Engineer: The target is a CSD domain-containing protein from Alphaproteobacteria: MNGDIVWFSESGAYGFIRPLDGGPDIVFCARQSVTPDLGEVRVGLAVHYTVRRDDRGPIAHRIAPGHLDDDSL

The starting minibinder is: SPEEEAVRTAERPKNALLAPKGLSESGLEFWIEVAEALMESVREAGIKDKKLIDGLRAALRELERRLAEARANQ

In silico complex, binder last:
Amino acid sequence: MNGDIVWFSESGAYGFIRPLDGGPDIVFCARQSVTPDLGEVRVGLAVHYTVRRDDRGPIAHRIAPGHLDDDSL
Amino acid sequence: SPEEEAVRTAERPKNALLAPKGLSESGLEFWIEVAEALMESVREAGIKDKKLIDGLRAALRELERRLAEARANQ
Repeated sequence: MNGDIVWFSESGAYGFIRPLDGGPDIVFCARQSVTPDLGEVRVGLAVHYTVRRDDRGPIAHRIAPGHLDDDSL
Repeated sequence: SPEEEAVRTAERPKNALLAPKGLSESGLEFWIEVAEALMESVREAGIKDKKLIDGLRAALRELERRLAEARANQ
């Protein structure tokens, strides 16, 4: 899935991604959900990610830099 | 303005705080932590928009009510 980071709190260890498809913003755990190649997390950063659902609802994982051209994959 | 853009950016995460439904006690505790982190972030950024701050406080209070209900139904 493609999205943009819209909020990040280093002290709270959480952030939010705005999906490009217009869905609701998705929370991520800043230290656990980013890949090493993402680098410094900042608001406005273009990312692609996966969504995992559990007893907390949908959580973004495997957050990596850039939007993918064919997000149907 | 920069402050208006920052407020607009925070409105979507604020609205996401209450989007998950039917959460367990531990799920609600997680979202209370997220709401508290978002409120702290807004304060540290110096954002003073009353509507955003009141909305965040209202979301936190609602999460706390849901947690109390989840505990009472055990």

Analyst: Every structure and every effect on binding here is computed, not measured.

Engineer: In the binder's second helix, Phe30 packs against target Tyr14, Val27, Cys29, Arg56 and Ile59, and Val34 against target Tyr14, Phe16 and Val27. What would you expect from valine in place of Phe30 and leucine in place of Val34?

Analyst: They are predicted to weaken binding, with no reliable pose. Shrinking one side chain while enlarging its neighbour may spoil the fit to this largely hydrophobic patch.

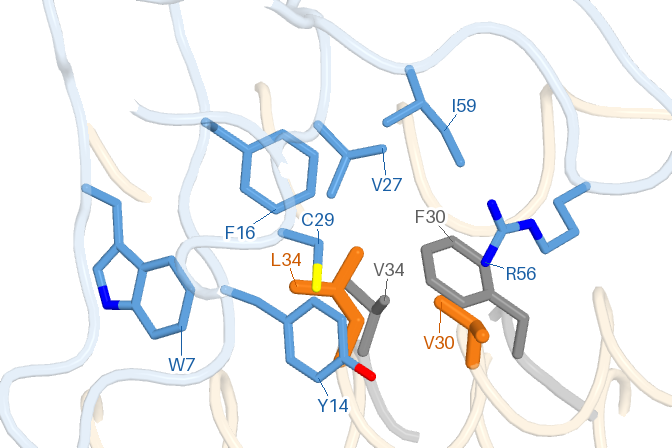
Val30 and Leu34 near target Tyr14, Phe16 and Val27, with old side chains gray, new ones orange and target residues blue. Only one of the repeated predictions is pictured each time, with dashes for its possible hydrogen bonds; the text follows the consensus of the predictions, so the two can differ.

Engineer: Characterise arginine in place of Thr9, which rests on target Val6 from the first helix, with alanine in place of Gly27, which grazes target Asp55 and Arg56.

Analyst: Favourable: predicted binding improves, and this becomes the incumbent. Arg9 keeps target Val6, reaches Val43 and hydrogen-bonds through its backbone to Arg18, while Ala27 packs on target Arg56. Longer reach and a helix-friendly methyl group could both help, despite some contacts lost elsewhere.

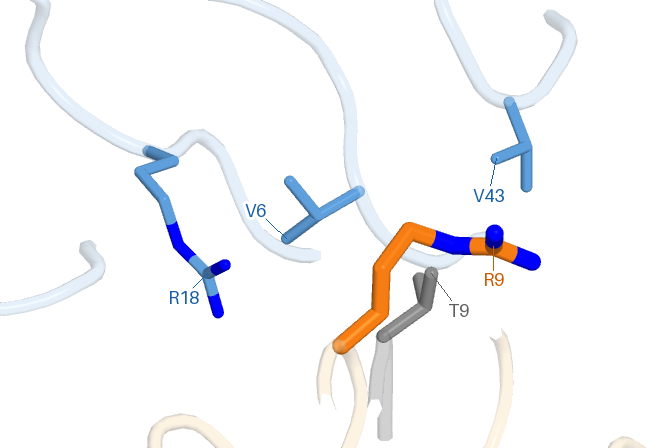
Arginine in place of Thr9, with target Val6, Arg18 and Val43.

Engineer: Binder Arg12 packs on target Arg18, salt-bridges to Asp25 and hydrogen-bonds to the Gly23 backbone. Glu40 skims target Ser11. Rate aspartate in place of Arg12 with histidine in place of Glu40.

Analyst: Very harmful, most likely; no dependable pose emerges. Aspartate cannot pair with target Asp25, though the histidine may share the blame.

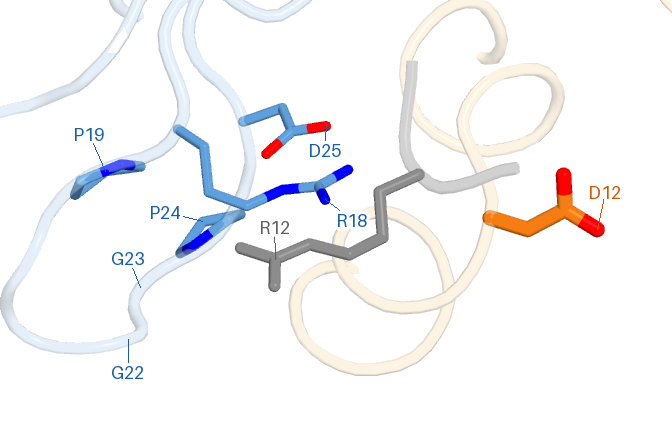
Aspartate in place of Arg12, with target Arg18, Gly23 and Asp25.

Engineer: Is arginine in place of Ala16, which lightly touches target Phe16 and Asp25, worth synthesizing with leucine in place of Val34, on the hydrophobic patch?

Analyst: No, it is predicted to bind far worse, and its placement is uncertain. Both larger side chains may crowd the area around target Phe16.

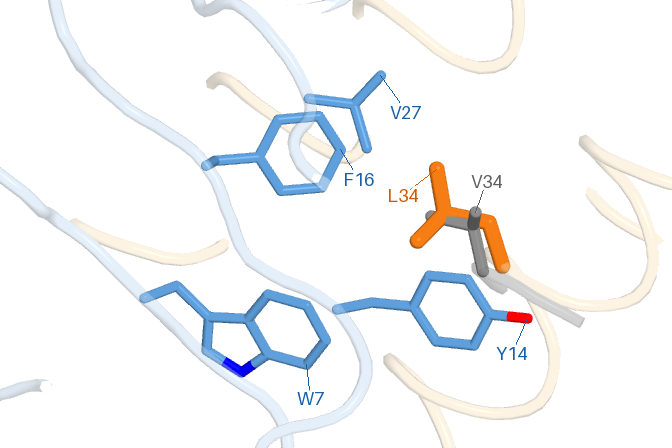
Leucine in place of Val34, with target Tyr14, Phe16 and Val27.

Engineer: Binder Ser24, in a loop, brushes target Asp55, as Glu40 does target Ser11. Does valine in place of Ser24 with leucine in place of Glu40 enhance binding?

Analyst: No, predicted binding drops sharply, leaving no trustworthy pose. Such faint contacts hardly explain it, though these edges may prefer polar groups.

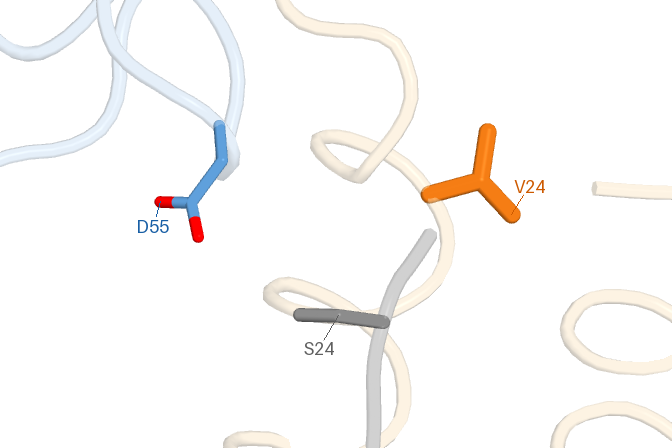
Valine in place of Ser24, overlaid on the earlier pose near target Asp55.

Engineer: What would glutamate in place of Pro20 and methionine in place of Ser41 do? The proline grazes target Arg56; the serine packs against and hydrogen-bonds to target Trp7.

Analyst: Probably nothing, so the incumbent stays. Glu20 meets target Gly57 and Pro58, and Met41 covers target Trp7, Phe8 and Ser9. Extra packing may merely offset the lost hydrogen bond.

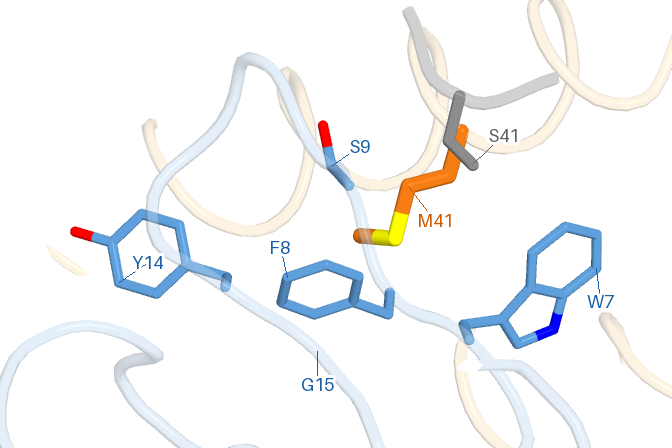
Methionine in place of Ser41, with target Trp7, Phe8 and Ser9.

Engineer: Characterise tyrosine in place of Val34, on the hydrophobic patch, with tryptophan in place of Leu38, which touches target Trp7 and Phe16.

Analyst: Strongly unfavourable in the prediction, with no settled pose. Two big rings probably overfill the space against the target's aromatics.

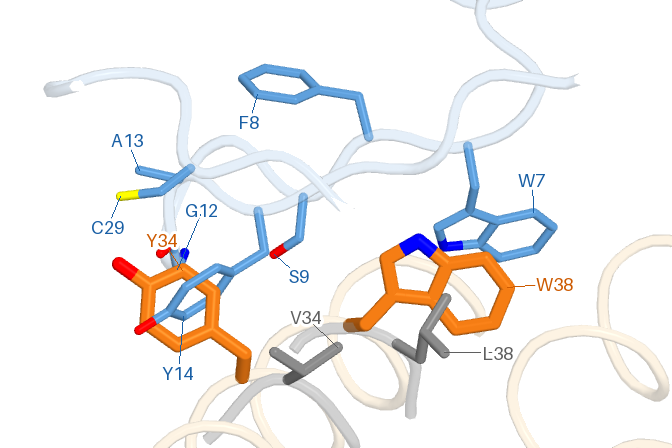
Tyr34 and Trp38 overlaid on the earlier pose, near target Trp7 and Tyr14.

Engineer: Rate asparagine in place of Phe30 with proline in place of Glu33. Both original residues pack on target Tyr14, and the glutamate also hydrogen-bonds to it.

Analyst: Severely harmful, most likely, without a credible pose. Asparagine gives up a broad hydrophobic surface, and proline may kink the helix.

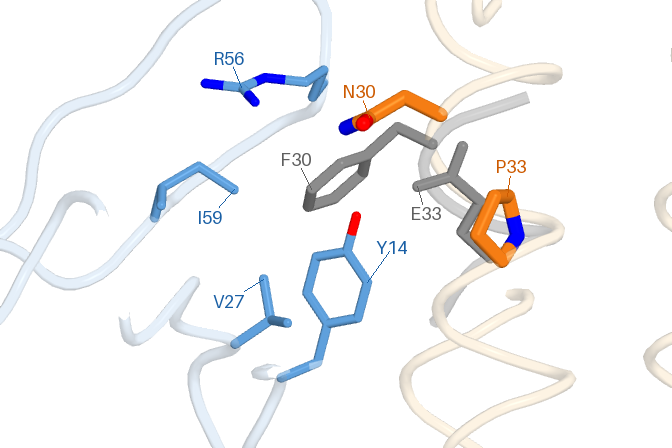
Asn30 and Pro33 overlaid on the earlier pose, near target Tyr14, Val27 and Ile59.

Engineer: Is glutamine in place of Arg12, the partner of target Asp25, worth making with tyrosine in place of Phe30, on the hydrophobic patch?

Analyst: No, it is predicted to bind worse. Gln12 still packs on target Arg18 and Asp25 but loses the salt bridge and hydrogen bond, and Tyr30 loses target Val27. Either loss could matter.

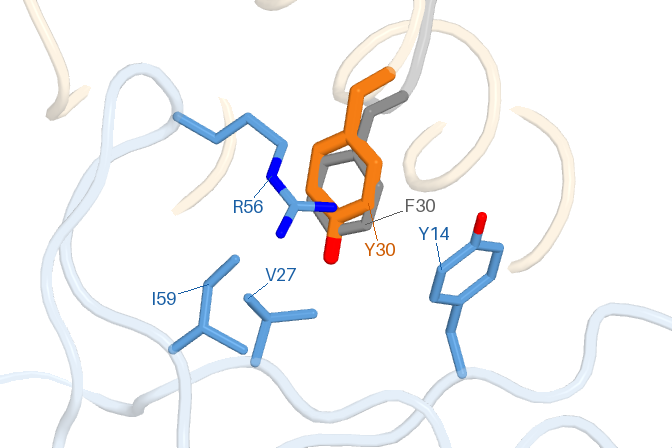
Tyrosine in place of Phe30, with target Tyr14, Val27, Arg56 and Ile59.

Engineer: Does arginine in place of Ala10, which sits against target Trp7, enhance binding alongside asparagine in place of the salt-bridging Arg12?

Analyst: No, it greatly reduces predicted binding. Neither new residue holds a steady contact, and binder Arg9 loses target Val43, suggesting the first helix loosens.

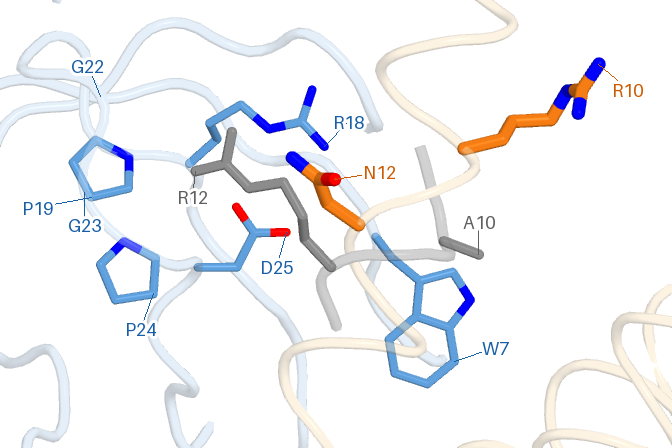
Arg10 and Asn12, with target Trp7, Arg18 and Asp25.

Engineer: Binder Ala10 and Val42 both touch target Trp7. What would you expect from phenylalanine in place of Ala10 and isoleucine in place of Val42?

Analyst: Probably no change, and neither is kept. Phe10 packs on target Trp7 while Ile42 loses it, so added bulk here seems to bring no net benefit.

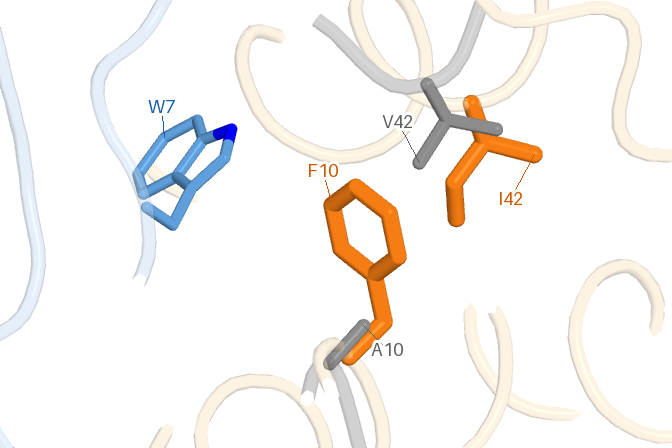
Phe10 and Ile42, with target Trp7.

Engineer: Characterise glutamate in place of Arg12, between target Arg18 and Asp25, with aspartate in place of Ala37, whose backbone hydrogen-bonds to target Ser9.

Analyst: Unfavourable: predicted binding suffers. Glu12 salt-bridges to target Arg18 but faces the like charge of Asp25. Asp37 hydrogen-bonds to target Ser9, Ser11 and the Tyr14 backbone, while binder Pro13 loses target Phe16 and binder Phe30 loses target Val27. The new polar bonds apparently cannot compensate.

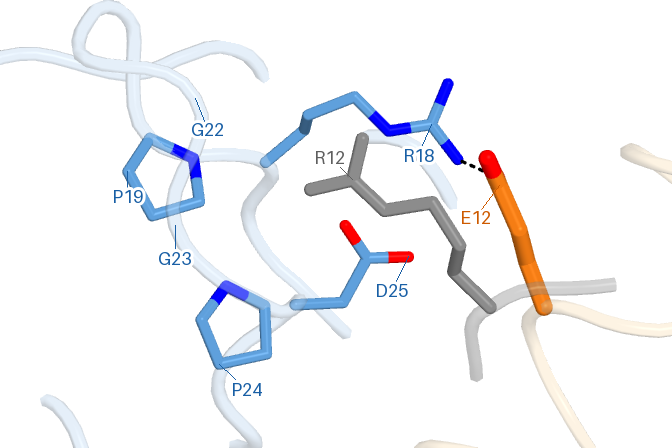
Glutamate in place of Arg12, with target Arg18, Gly23 and Asp25.

Engineer: Rate aspartate in place of Arg12, at that same charged pair, with aspartate in place of Glu33, which hydrogen-bonds to target Tyr14.

Analyst: Harmful, most likely. Asp33 preserves the Tyr14 contacts, so suspicion falls on Asp12, which pairs with target Arg18 but sits near Asp25. Arginine also faces a like charge here, yet its reach to the target's Gly23 backbone may tip the balance.

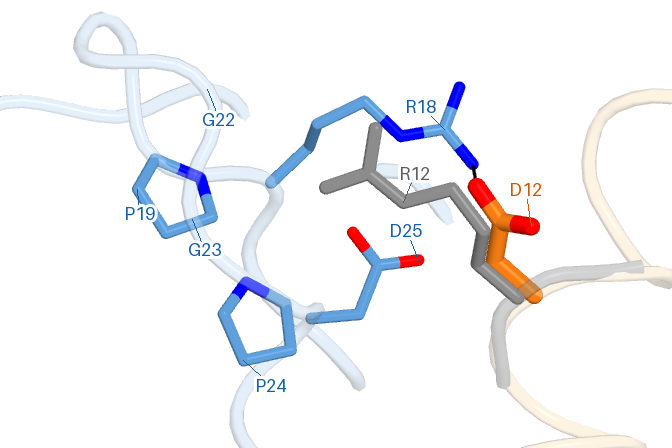
Aspartate in place of Arg12, with target Arg18, Gly23 and Asp25.

Engineer: Is lysine in place of Glu33, on target Tyr14, worth synthesizing with phenylalanine in place of Leu38, on target Trp7 and Phe16?

Analyst: Yes, it is predicted to bind more tightly, and becomes the incumbent. Lys33 packs on target Tyr14 without the hydrogen bond, and Phe38 packs on target Trp7 while losing Phe16. Ring-to-ring packing may help, but the contacts don't clearly explain the gain or separate the two mutations.

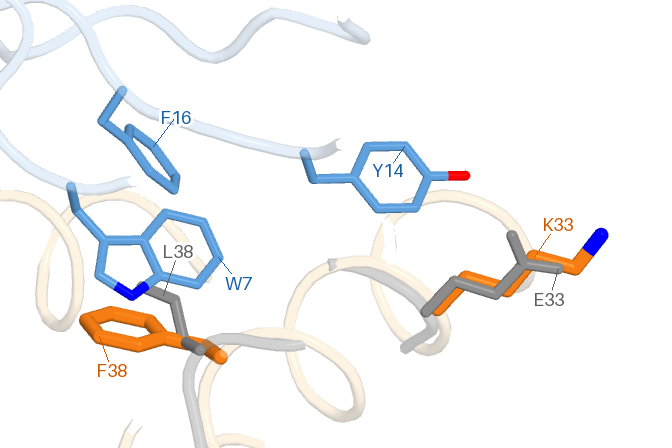
Lys33 and Phe38, with target Trp7, Tyr14 and Phe16.

Engineer: Binder Ala19 has no steady contact; Trp31 packs on target Val27 and hydrogen-bonds to the Arg56 backbone. Does glutamate in place of Ala19 with tyrosine in place of Trp31 enhance binding?

Analyst: No, it reduces predicted binding. Glu19 touches target Pro24, and Tyr31 keeps target Val27 but bonds to the Pro58 backbone instead. Binder Phe30 loses target Val27 and binder Lys33 loses target Tyr14, suggesting the second helix shifts.

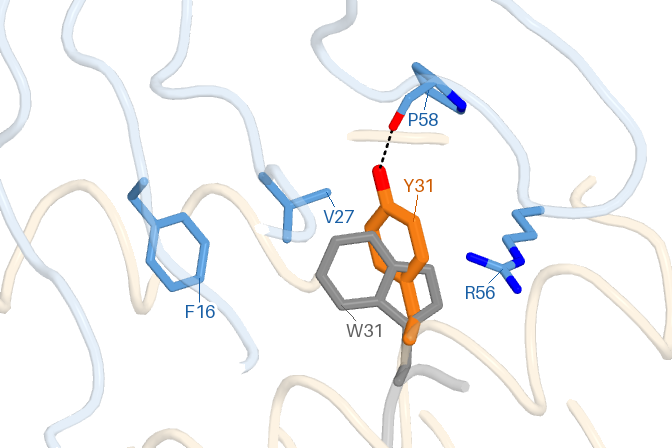
Tyrosine in place of Trp31, with target Val27, Arg56 and Pro58.

Engineer: What about valine in place of Ala6 and glutamate in place of Lys21? Neither original residue steadily touches the target.

Analyst: They are predicted to weaken binding greatly. Neither replacement makes steady contact either, so the interface offers no explanation.

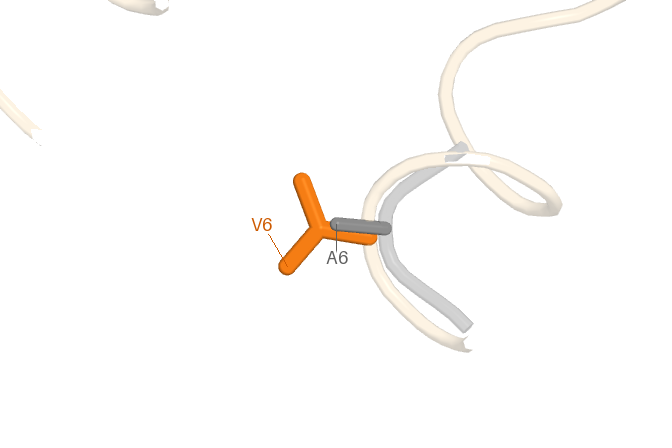
Valine in place of Ala6, with no target residue close enough to draw.

Engineer: Characterise valine in place of Ala6, off the interface, with methionine in place of Pro13, which packs on target Phe16.

Analyst: Very unfavourable, by prediction. Met13 keeps that contact, but binder Arg9 abandons target Val6, Arg18 and Val43 for a salt bridge with Asp25, and binder Glu5 pairs with target Arg18. The first helix seems to move. The valine appears in both this round and the previous one and suits helices less than alanine does, but it is never tested alone.

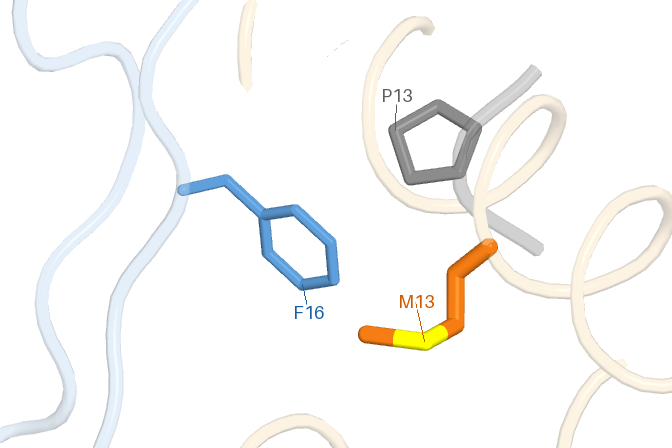
Methionine in place of Pro13 near target Phe16, with the old binder overlaid on the new pose.

Engineer: Which design comes out best overall?

Analyst: The one carrying Arg9, Ala27, Lys33 and Phe38, predicted to bind far better than the start, with a confidently modelled interface: SPEEEAVRRAERPKNALLAPKGLSESALEFWIKVAEAFMESVREAGIKDKKLIDGLRAALRELERRLAEARANQ

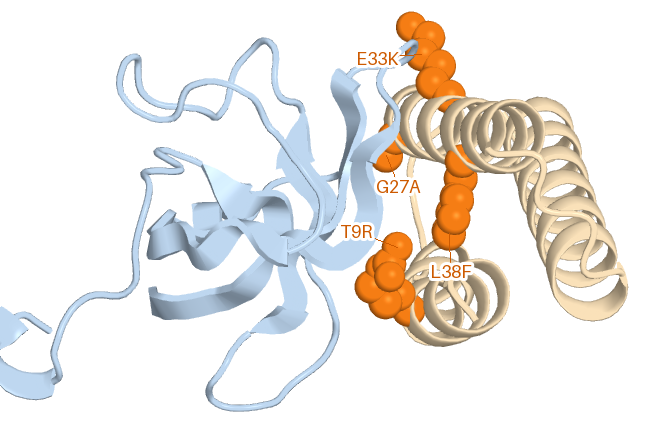
The final complex, with the target pale blue, the binder pale orange and changed side chains as orange spheres.

Engineer: What does this target want from a binder?

Analyst: The predictions favour hydrophobic side chains of well-matched size on its exposed strands: binder Phe30, Trp31 and Val34 over the patch around target Tyr14, Phe16 and Val27, Pro13 on target Phe16, and Phe38 on target Trp7. They favour binder Arg12 for target Asp25 and Gly23, and long Arg9 reaching target Val6 and Val43. At the edges, small Ala27 meets target Arg56, Lys33 lies on target Tyr14, and binder Ser24 and Ser41 hydrogen-bond to target Asp55 and Trp7.

They disfavour acidic or amide replacements for binder Arg12, replacing Phe30, enlarging Val34, proline within the second helix, and possibly valine at position 6. Since mutations come in pairs, each single-position preference remains an inference.